# Fitting an antibody to phosphohistidine phosphatase

The surface this antibody Fv covers on phosphohistidine phosphatase is made mostly of loops and helix edges. It includes a basic pocket lined with arginine and histidine, flanked by exposed prolines and aromatic rings.

Target sequence: MQVFIMRHGDAALDAASDSVRPLTPCGCDESRLMANWLKGQKVDIERVLVSPFLRAEQTLDVVGDCMNLPAQVDVLPELTPCGDVGLVSAYLQALANEEIGSVLVISHLPLVGYLVSELCPGETPPMFTTSAIANVTLDESGKGTFNWQMSPCNLKMAKAI

Starting antibody: VH: QVQLVQSGAEVKKPGSSVKVSCKASGGTLSSYPVSWVRQAPGQGLEWMGGILPDYGVTNYAQKFQGRVTITADESTSTAYMELSSLRSEDTAVYYCARPDSFDEDNRALGIWGQGTMVTVSS VL: DIQMTQSPSTLSASVGDRVTITCRASQSVGSYLAWYQQKPGKAPKLLIYKASSLQSGVPSRFSGSGSGTEFTLTISSLQPDDFATYYCQQPAGSYWTFGGGTKVEIK

In silico complex, binder last:
Amino acid sequence: MQVFIMRHGDAALDAASDSVRPLTPCGCDESRLMANWLKGQKVDIERVLVSPFLRAEQTLDVVGDCMNLPAQVDVLPELTPCGDVGLVSAYLQALANEEIGSVLVISHLPLVGYLVSELCPGETPPMFTTSAIANVTLDESGKGTFNWQMSPCNLKMAKAI
Amino acid sequence: QVQLVQSGAEVKKPGSSVKVSCKASGGTLSSYPVSWVRQAPGQGLEWMGGILPDYGVTNYAQKFQGRVTITADESTSTAYMELSSLRSEDTAVYYCARPDSFDEDNRALGIWGQGTMVTVSS
Amino acid sequence: DIQMTQSPSTLSASVGDRVTITCRASQSVGSYLAWYQQKPGKAPKLLIYKASSLQSGVPSRFSGSGSGTEFTLTISSLQPDDFATYYCQQPAGSYWTFGGGTKVEIK
Repeated sequence: MQVFIMRHGDAALDAASDSVRPLTPCGCDESRLMANWLKGQKVDIERVLVSPFLRAEQTLDVVGDCMNLPAQVDVLPELTPCGDVGLVSAYLQALANEEIGSVLVISHLPLVGYLVSELCPGETPPMFTTSAIANVTLDESGKGTFNWQMSPCNLKMAKAI
Repeated sequence: QVQLVQSGAEVKKPGSSVKVSCKASGGTLSSYPVSWVRQAPGQGLEWMGGILPDYGVTNYAQKFQGRVTITADESTSTAYMELSSLRSEDTAVYYCARPDSFDEDNRALGIWGQGTMVTVSS
Repeated sequence: DIQMTQSPSTLSASVGDRVTITCRASQSVGSYLAWYQQKPGKAPKLLIYKASSLQSGVPSRFSGSGSGTEFTLTISSLQPDDFATYYCQQPAGSYWTFGGGTKVEIK
């Protein structure tokens, strides 16, 4: 099973509470950049897991404007900033056992980094900038391999060359 | 400006339970994780667990799994910690705490309650 | 769980001394490290967050440094108000942990 782990885009600081901080225009643009790049990799997403926080849901909305996403979206409280990474890992293992081929996960720091480490024995938690995406392959035993990570900065620098 | 006001000291017998309350005044608990931290006499700080009140998401330190229950009531801006099967080793000051602001870079506990002394004696 | 090892456990110092307290994590916590001060009978007070950011209202003689697994709290010139116990804490993993504490005493 292919797992795409994405940190939400840049979000405004001025809001009624943390959970309702919206994406900035930059956050939208960078998430769009990442979604268009992922579409160019011919990725077919079969399931979406998203944090209930507004900035994560808005990131998903931007991605959905750029590429085809499944109608079924699982909103998971475990993907909030205080969530248990072990429960997220168990959820992904269950999807792998249901023969789901690919999953997009949209969440927050530090969880996105610790999720990579949880899935991939021996990996230290990678740093995620906003809108960055990491790819992990889960095998049938539930063991993860960390394949790559891409960020808006990496893509902007590649285009400048 | 947010203050966390905890319930009063308690004396308990071994095998009983205690439930400590933590009320926010001058602000809210919503969207802020609330942690519970204890300190036995002459000992260090020990994180017990926390809750994100909006979503009811809890995390418990492994040492307290199965004995601790953390809940929140958003309508009263109050968090609760219940510790069951009390032993003499559970004699401690119990603190609630939350961040001043919460973002992915600042998760430190800037706001603390006054502490609640729980004494477990036979 | 991420273990936090704090040293020394007790430190004797005089007013005006430079004090250094260290904290080591069993695995990387990035910059997710906080320092707290606690006086007898009082709740802990946040001094440093994000390893090196000074909390509002904390005197500039307090500073934090480090990343990953090794961290330091420094008091550049110890004042009478600084005799207390200091704790490091990681809020990085799913389970948060404190160091064992460092008691700073009058020499």

Nothing here is measured: the complexes are predicted, and each effect on binding is estimated from those models. HC and LC mark the antibody's heavy and light chains, and residues without a prefix belong to the target. Numbering runs sequentially along each chain rather than following an antibody scheme. Each candidate is built on, and compared with, the current lead, meaning the best design so far.

## The heavy-chain loops

The first candidate pairs HC D54S with HC Y55W in CDR-H2. HC Asp54 only grazes Ser19, while HC Tyr55 rests against Ser19, Pro52 and Phe53. Computed binding goes down sharply, and the antibody can no longer be placed reliably. Tryptophan may be too bulky here, though the loss of the acid could also matter.

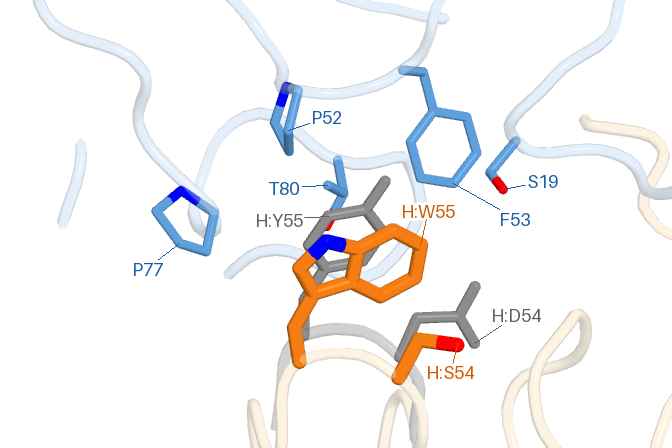
HC Y55W and D54S are overlaid on the earlier pose near Ser19, Pro52 and Phe53, with old side chains gray, new ones orange and target residues blue. Each close-up shows one of several predicted models, with close polar atoms joined by dashes; the text counts only contacts that most of the models share.

Next come HC G56D and HC R107P. HC Gly56 has no lasting target contact, whereas HC Arg107 in CDR-H3 hydrogen-bonds to the Pro81 backbone and leans on Pro110. The pair is computed to be highly unfavorable, leaving no trustworthy binding geometry. Either removing a glycine or adding a proline could distort a loop.

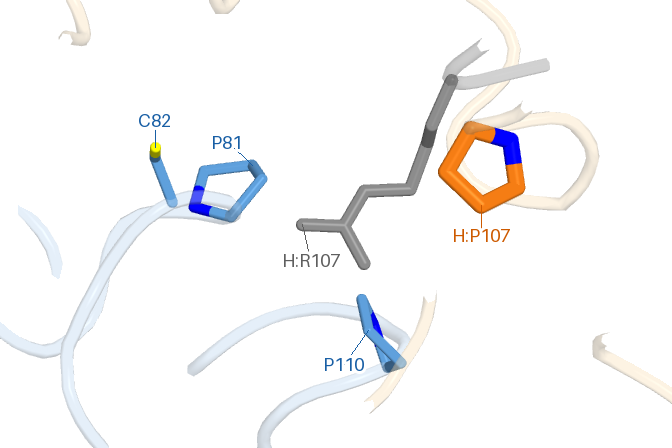
HC R107P is shown beside Pro81, Cys82 and Pro110.

HC L29I changes a CDR-H1 leucine that makes no consistent contact with the target. The mutation is predicted to boost binding and becomes part of the current lead. Isoleucine makes no steady contact either, so the contacts do not explain the gain.

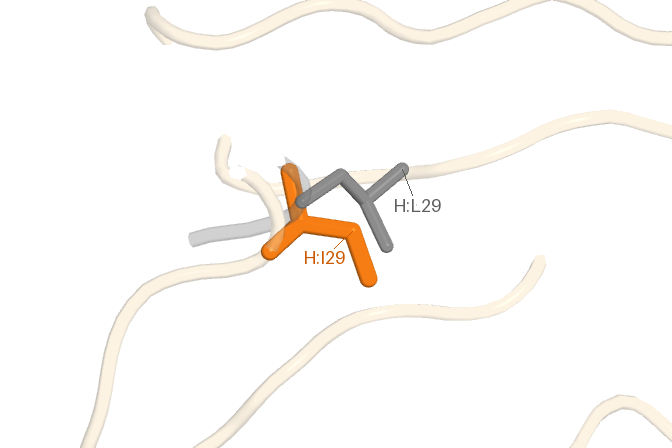
HC L29I appears with no target residue close enough to draw.

HC D105A removes a CDR-H3 carboxylate that only brushes Leu109 and Met127. Computed binding goes down steeply, and the model gives no dependable pose. Such faint contacts hardly account for that, so the aspartate may instead help hold its own loop in shape.

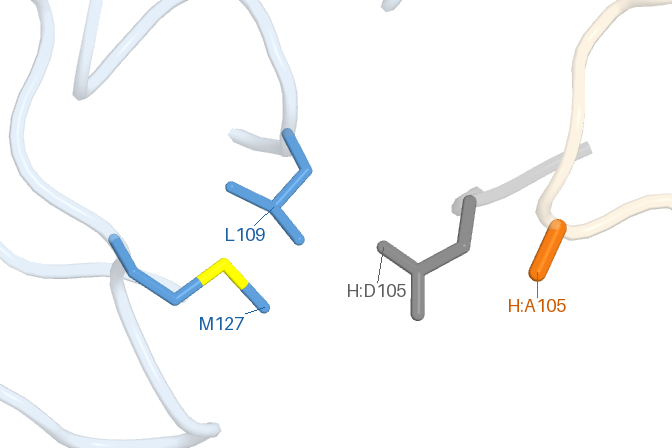
HC D105A is overlaid on the earlier pose near Leu109 and Met127.

HC R107Q changes only the arginine that bonds to the Pro81 backbone and lies against Pro110. It is predicted to diminish binding greatly. Glutamine still touches Pro110 but loses the hydrogen bond. Elsewhere, HC Ser31 picks up Asp18, while HC Tyr55 loses Ser19 and LC Ser28 loses its bond to Tyr114. A shorter, polar side chain probably replaces neither arginine's reach nor its nonpolar stem.

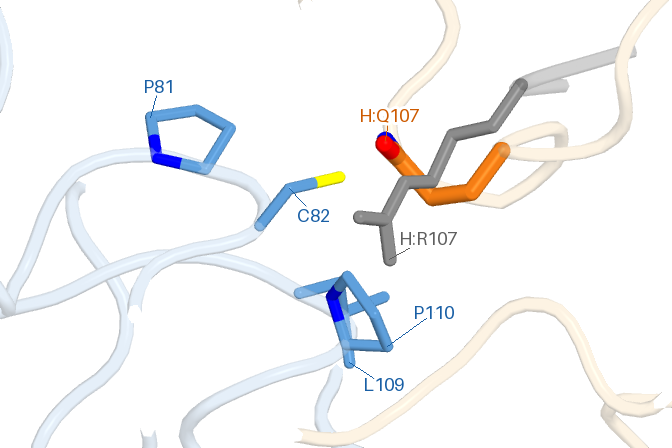
HC R107Q is drawn with Pro81, Cys82, Leu109 and Pro110.

HC P33Y replaces a CDR-H1 proline that sits against Cys82. This is computed to be unfavorable, so the current lead stands. Tyrosine keeps that contact, HC Asn59 gains a bond to the Cys82 backbone, and LC Ser94 switches its backbone partner from Val85 to Gly83. The larger ring may nudge neighboring loops without finding a new partner itself.

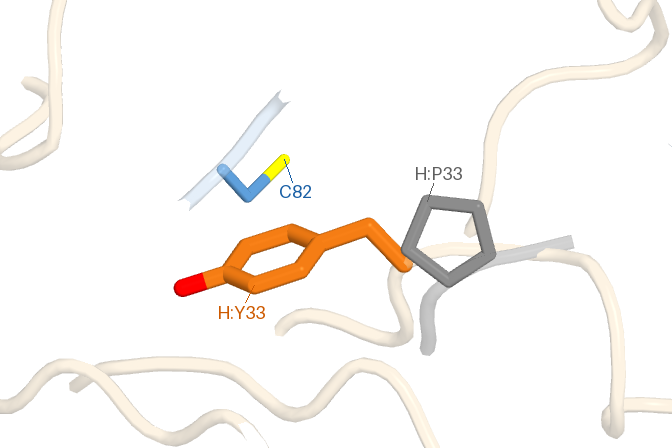
HC P33Y is shown next to Cys82.

## The aromatic patches at Tyr114 and Phe53

LC A92I enlarges a CDR-L3 alanine that nestles against Tyr114. Computed binding goes far down, with no reliable placement of the antibody. The space probably suits a methyl group better than a branched side chain.

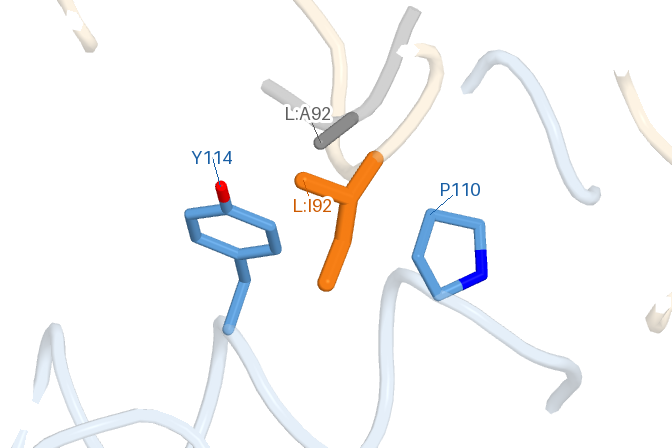
LC A92I is drawn with Pro110 and Tyr114.

Another candidate combines HC D54E and HC Y55F. In the current lead, HC Asp54 hydrogen-bonds to Ser19, and HC Tyr55 touches Ser19, Pro52 and Phe53 while bonding to the Pro52 backbone. Computed binding goes up, and both mutations are carried forward. Glutamate keeps the Ser19 bond. Phenylalanine gives up the backbone bond but retains the packing and adds Thr80, while HC Phe102 gains contact with Cys82. A plain ring may fit this largely nonpolar patch better, although neither mutation is tested alone.

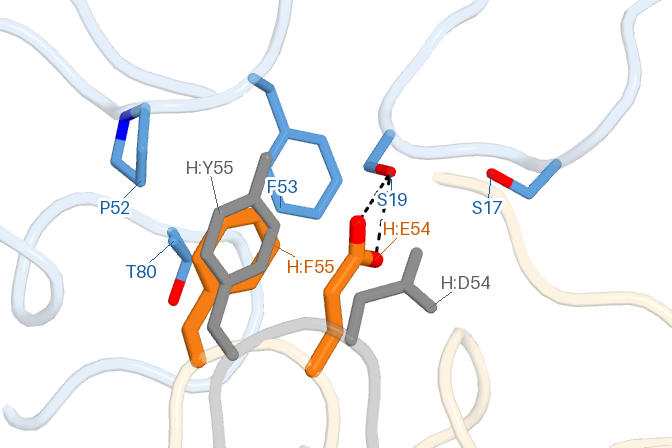
HC Y55F and D54E appear among Ser17, Ser19, Pro52, Phe53 and Thr80.

## The basic pocket and its rim

HC R107L comes with LC Y95R. The heavy-chain arginine engages Pro81 and Pro110, and the light-chain tyrosine hydrogen-bonds to Asp84. Computed binding is essentially unchanged, and neither mutation is kept. Leucine holds on to Pro110 only, and the new LC Arg95 finds no steady partner. Meanwhile, HC Phe102 reaches Phe53, and HC Glu104 adds Pro81 packing and a bond to His108. Those gains and leucine's nonpolar surface may offset the lost hydrogen bonds.

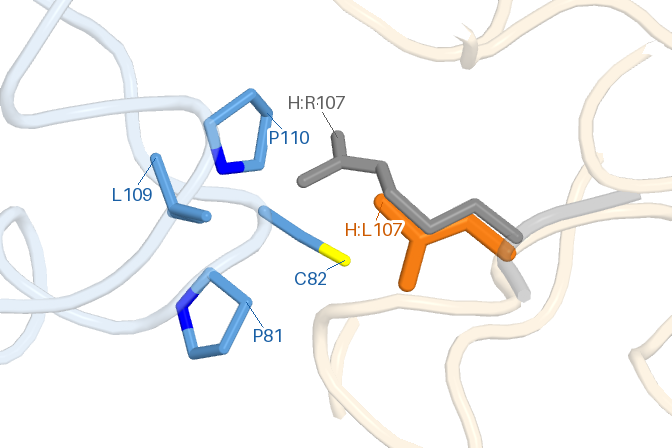
HC R107L is shown with Pro81, Cys82, Leu109 and Pro110.

HC L52Y and HC E104R are tried together. HC Leu52 touches Phe53. HC Glu104 forms a salt bridge with Arg7, hydrogen-bonds to His8 and the Leu109 backbone, and lies against His108. The combination is predicted to diminish binding severely, and no credible pose emerges. Putting a positive charge into a pocket suited to an anion is the likeliest cause, though the added bulk at HC position 52 may contribute.

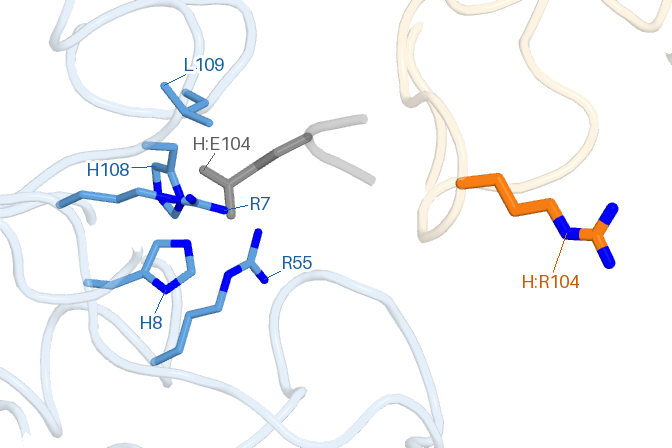
HC E104R is overlaid on the earlier pose among Arg7, His8, Arg55, His108 and Leu109.

The next candidate joins HC R107E to LC G93F, replacing the arginine at Pro81 and Pro110 and a glycine that skims Tyr114. It is computed to be strongly unfavorable. The antibody shifts: the new glutamate has no stable contact, the phenylalanine meets Ser117, and LC Ser28 reaches Thr124. HC Phe102 loses Pro81 and Cys82, and HC Glu104 loses its Leu109 backbone bond. An acid may be a poor match for the prolines, or the new ring may push the antibody aside.

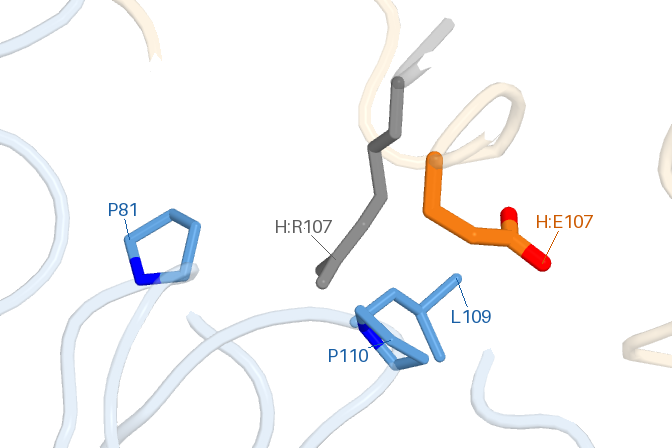
HC R107E is drawn near Pro81, Leu109 and Pro110.

## From Cys82 to the surface around Pro110

HC N59K and LC Y32L replace an asparagine bonded to the Cys82 backbone and a tyrosine resting on Pro110. Computed binding goes down by a wide margin. Both contacts survive, lysine adds packing against Cys82 and Asp84, and HC Arg107 gains contacts, but LC Tyr95 loses its bond to Asp84. The contacts alone do not explain so large a drop. Lysine may disturb the region around Asp84, or leucine may cover Pro110 less well than a ring does.

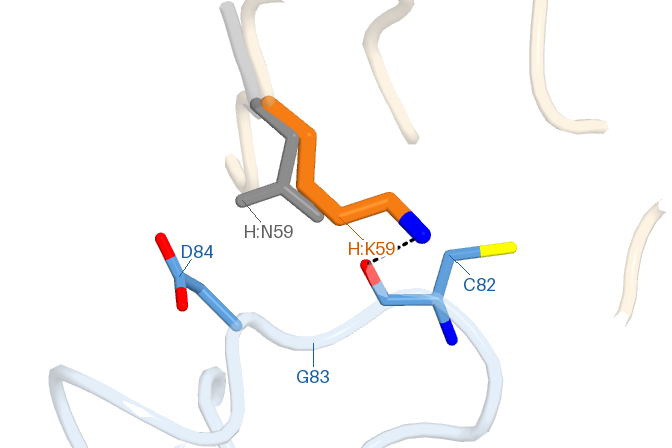
HC N59K appears beside Cys82, Gly83 and Asp84.

HC P33Y is now paired with LC G30F. The proline touches Cys82, while the CDR-L1 glycine has no regular target partner. Together they are predicted to boost binding, and both enter the current lead. Tyrosine stays against Cys82, and phenylalanine spreads across Pro110, Tyr114, Pro125, Pro126 and Met127, although HC Phe102 loses Pro81. Since HC P33Y alone is unfavorable in an earlier lead, the gain probably comes from phenylalanine covering this hydrophobic patch.

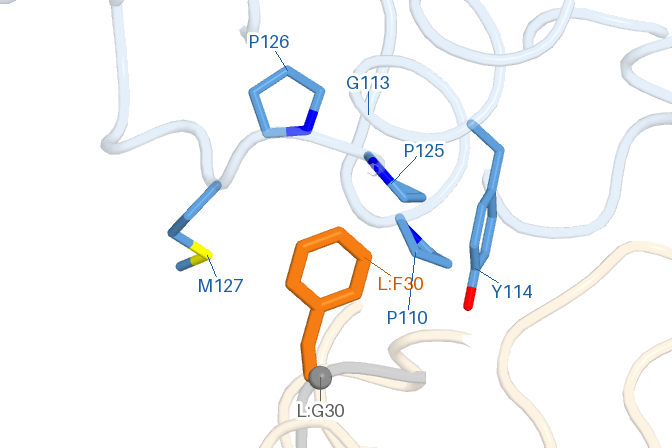
LC G30F is shown with Pro110, Gly113, Tyr114, Pro125, Pro126 and Met127.

LC A92V changes the alanine lying against Tyr114. The mutation is computed to be unfavorable. Valine touches both Tyr114 and Pro110, and HC Arg107 gains contacts, but HC Asn59 loses its Cys82 bond. The penalty is milder than with isoleucine, which fits the idea of a tight space.

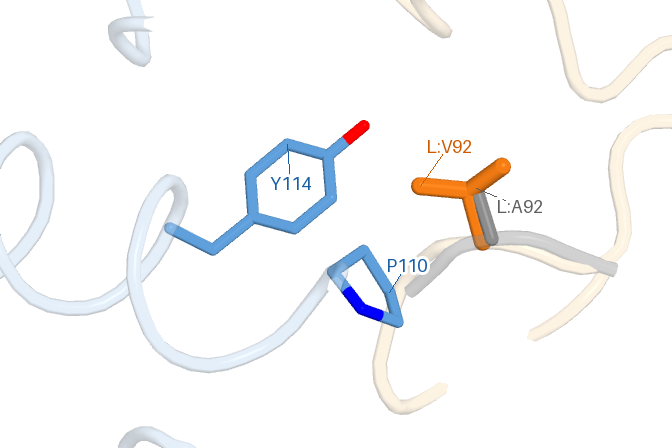
LC A92V is drawn beside Pro110 and Tyr114.

LC F30L and LC Y32F alter the ring spanning Pro110, Tyr114 and Pro125 through Met127, along with the nearby tyrosine on Pro110. Computed binding goes down. Leucine retains only Pro125, which LC Ser28 now also touches, while LC Phe32 contacts Leu109 and Pro110. Reduced coverage of the hydrophobic patch is the probable cost, though the missing hydroxyl cannot be ruled out.

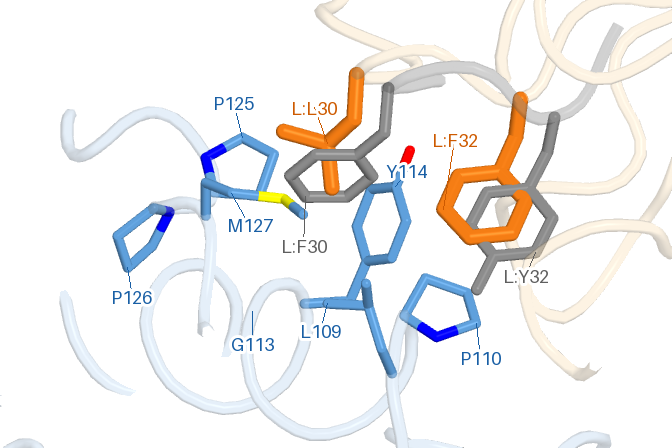
LC F30L and Y32F appear near Leu109, Pro110, Tyr114 and Pro125 through Met127.

## The whole interface

The best design overall carries HC L29I, P33Y, D54E and Y55F plus LC G30F, and its predicted binding is far better than that of the starting antibody.

Final sequence: VH: QVQLVQSGAEVKKPGSSVKVSCKASGGTISSYYVSWVRQAPGQGLEWMGGILPEFGVTNYAQKFQGRVTITADESTSTAYMELSSLRSEDTAVYYCARPDSFDEDNRALGIWGQGTMVTVSS VL: DIQMTQSPSTLSASVGDRVTITCRASQSVFSYLAWYQQKPGKAPKLLIYKASSLQSGVPSRFSGSGSGTEFTLTISSLQPDDFATYYCQQPAGSYWTFGGGTKVEIK

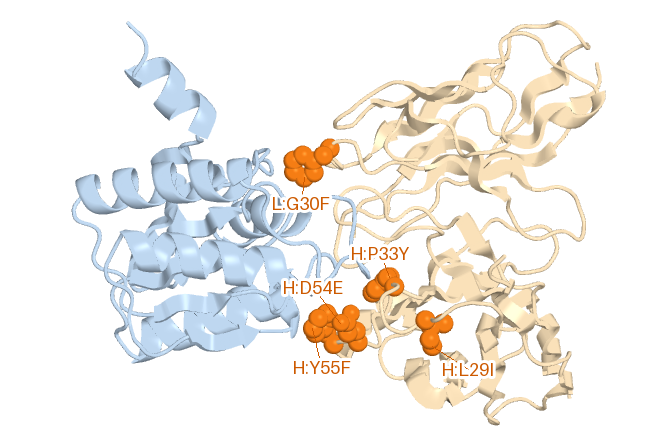
The final complex shows the target in pale blue and the antibody in pale orange, with side chains that differ from the start as orange spheres.

The predictions favor an acid in the basic pocket with aromatic packing around it. In the final model, HC Glu104 pairs with Arg7 and Arg55 and bonds to His8. HC Phe55 covers the Pro52 and Phe53 patch, LC Phe30 spans the surface from Pro110 to Met127, and LC Tyr32 adds a ring against Pro110.

Around these, the favored design uses hydrogen-bonding side chains: HC Glu54 to Ser19, HC Asn59 to the Cys82 backbone, LC Ser94 to the Gly83 and Val85 backbones, and LC Tyr95 to Asp84. HC position 107 suits arginine, with leucine tolerated in one pairing. The models also prefer HC Ile29 and HC Asp105, despite little or no target contact.

The predictions argue against branched side chains at LC position 92 and glutamine at HC position 107. With less certainty, because the evidence comes from paired mutations, they also disfavor a positive charge at HC position 104, tryptophan at HC position 55, and proline or glutamate at HC position 107.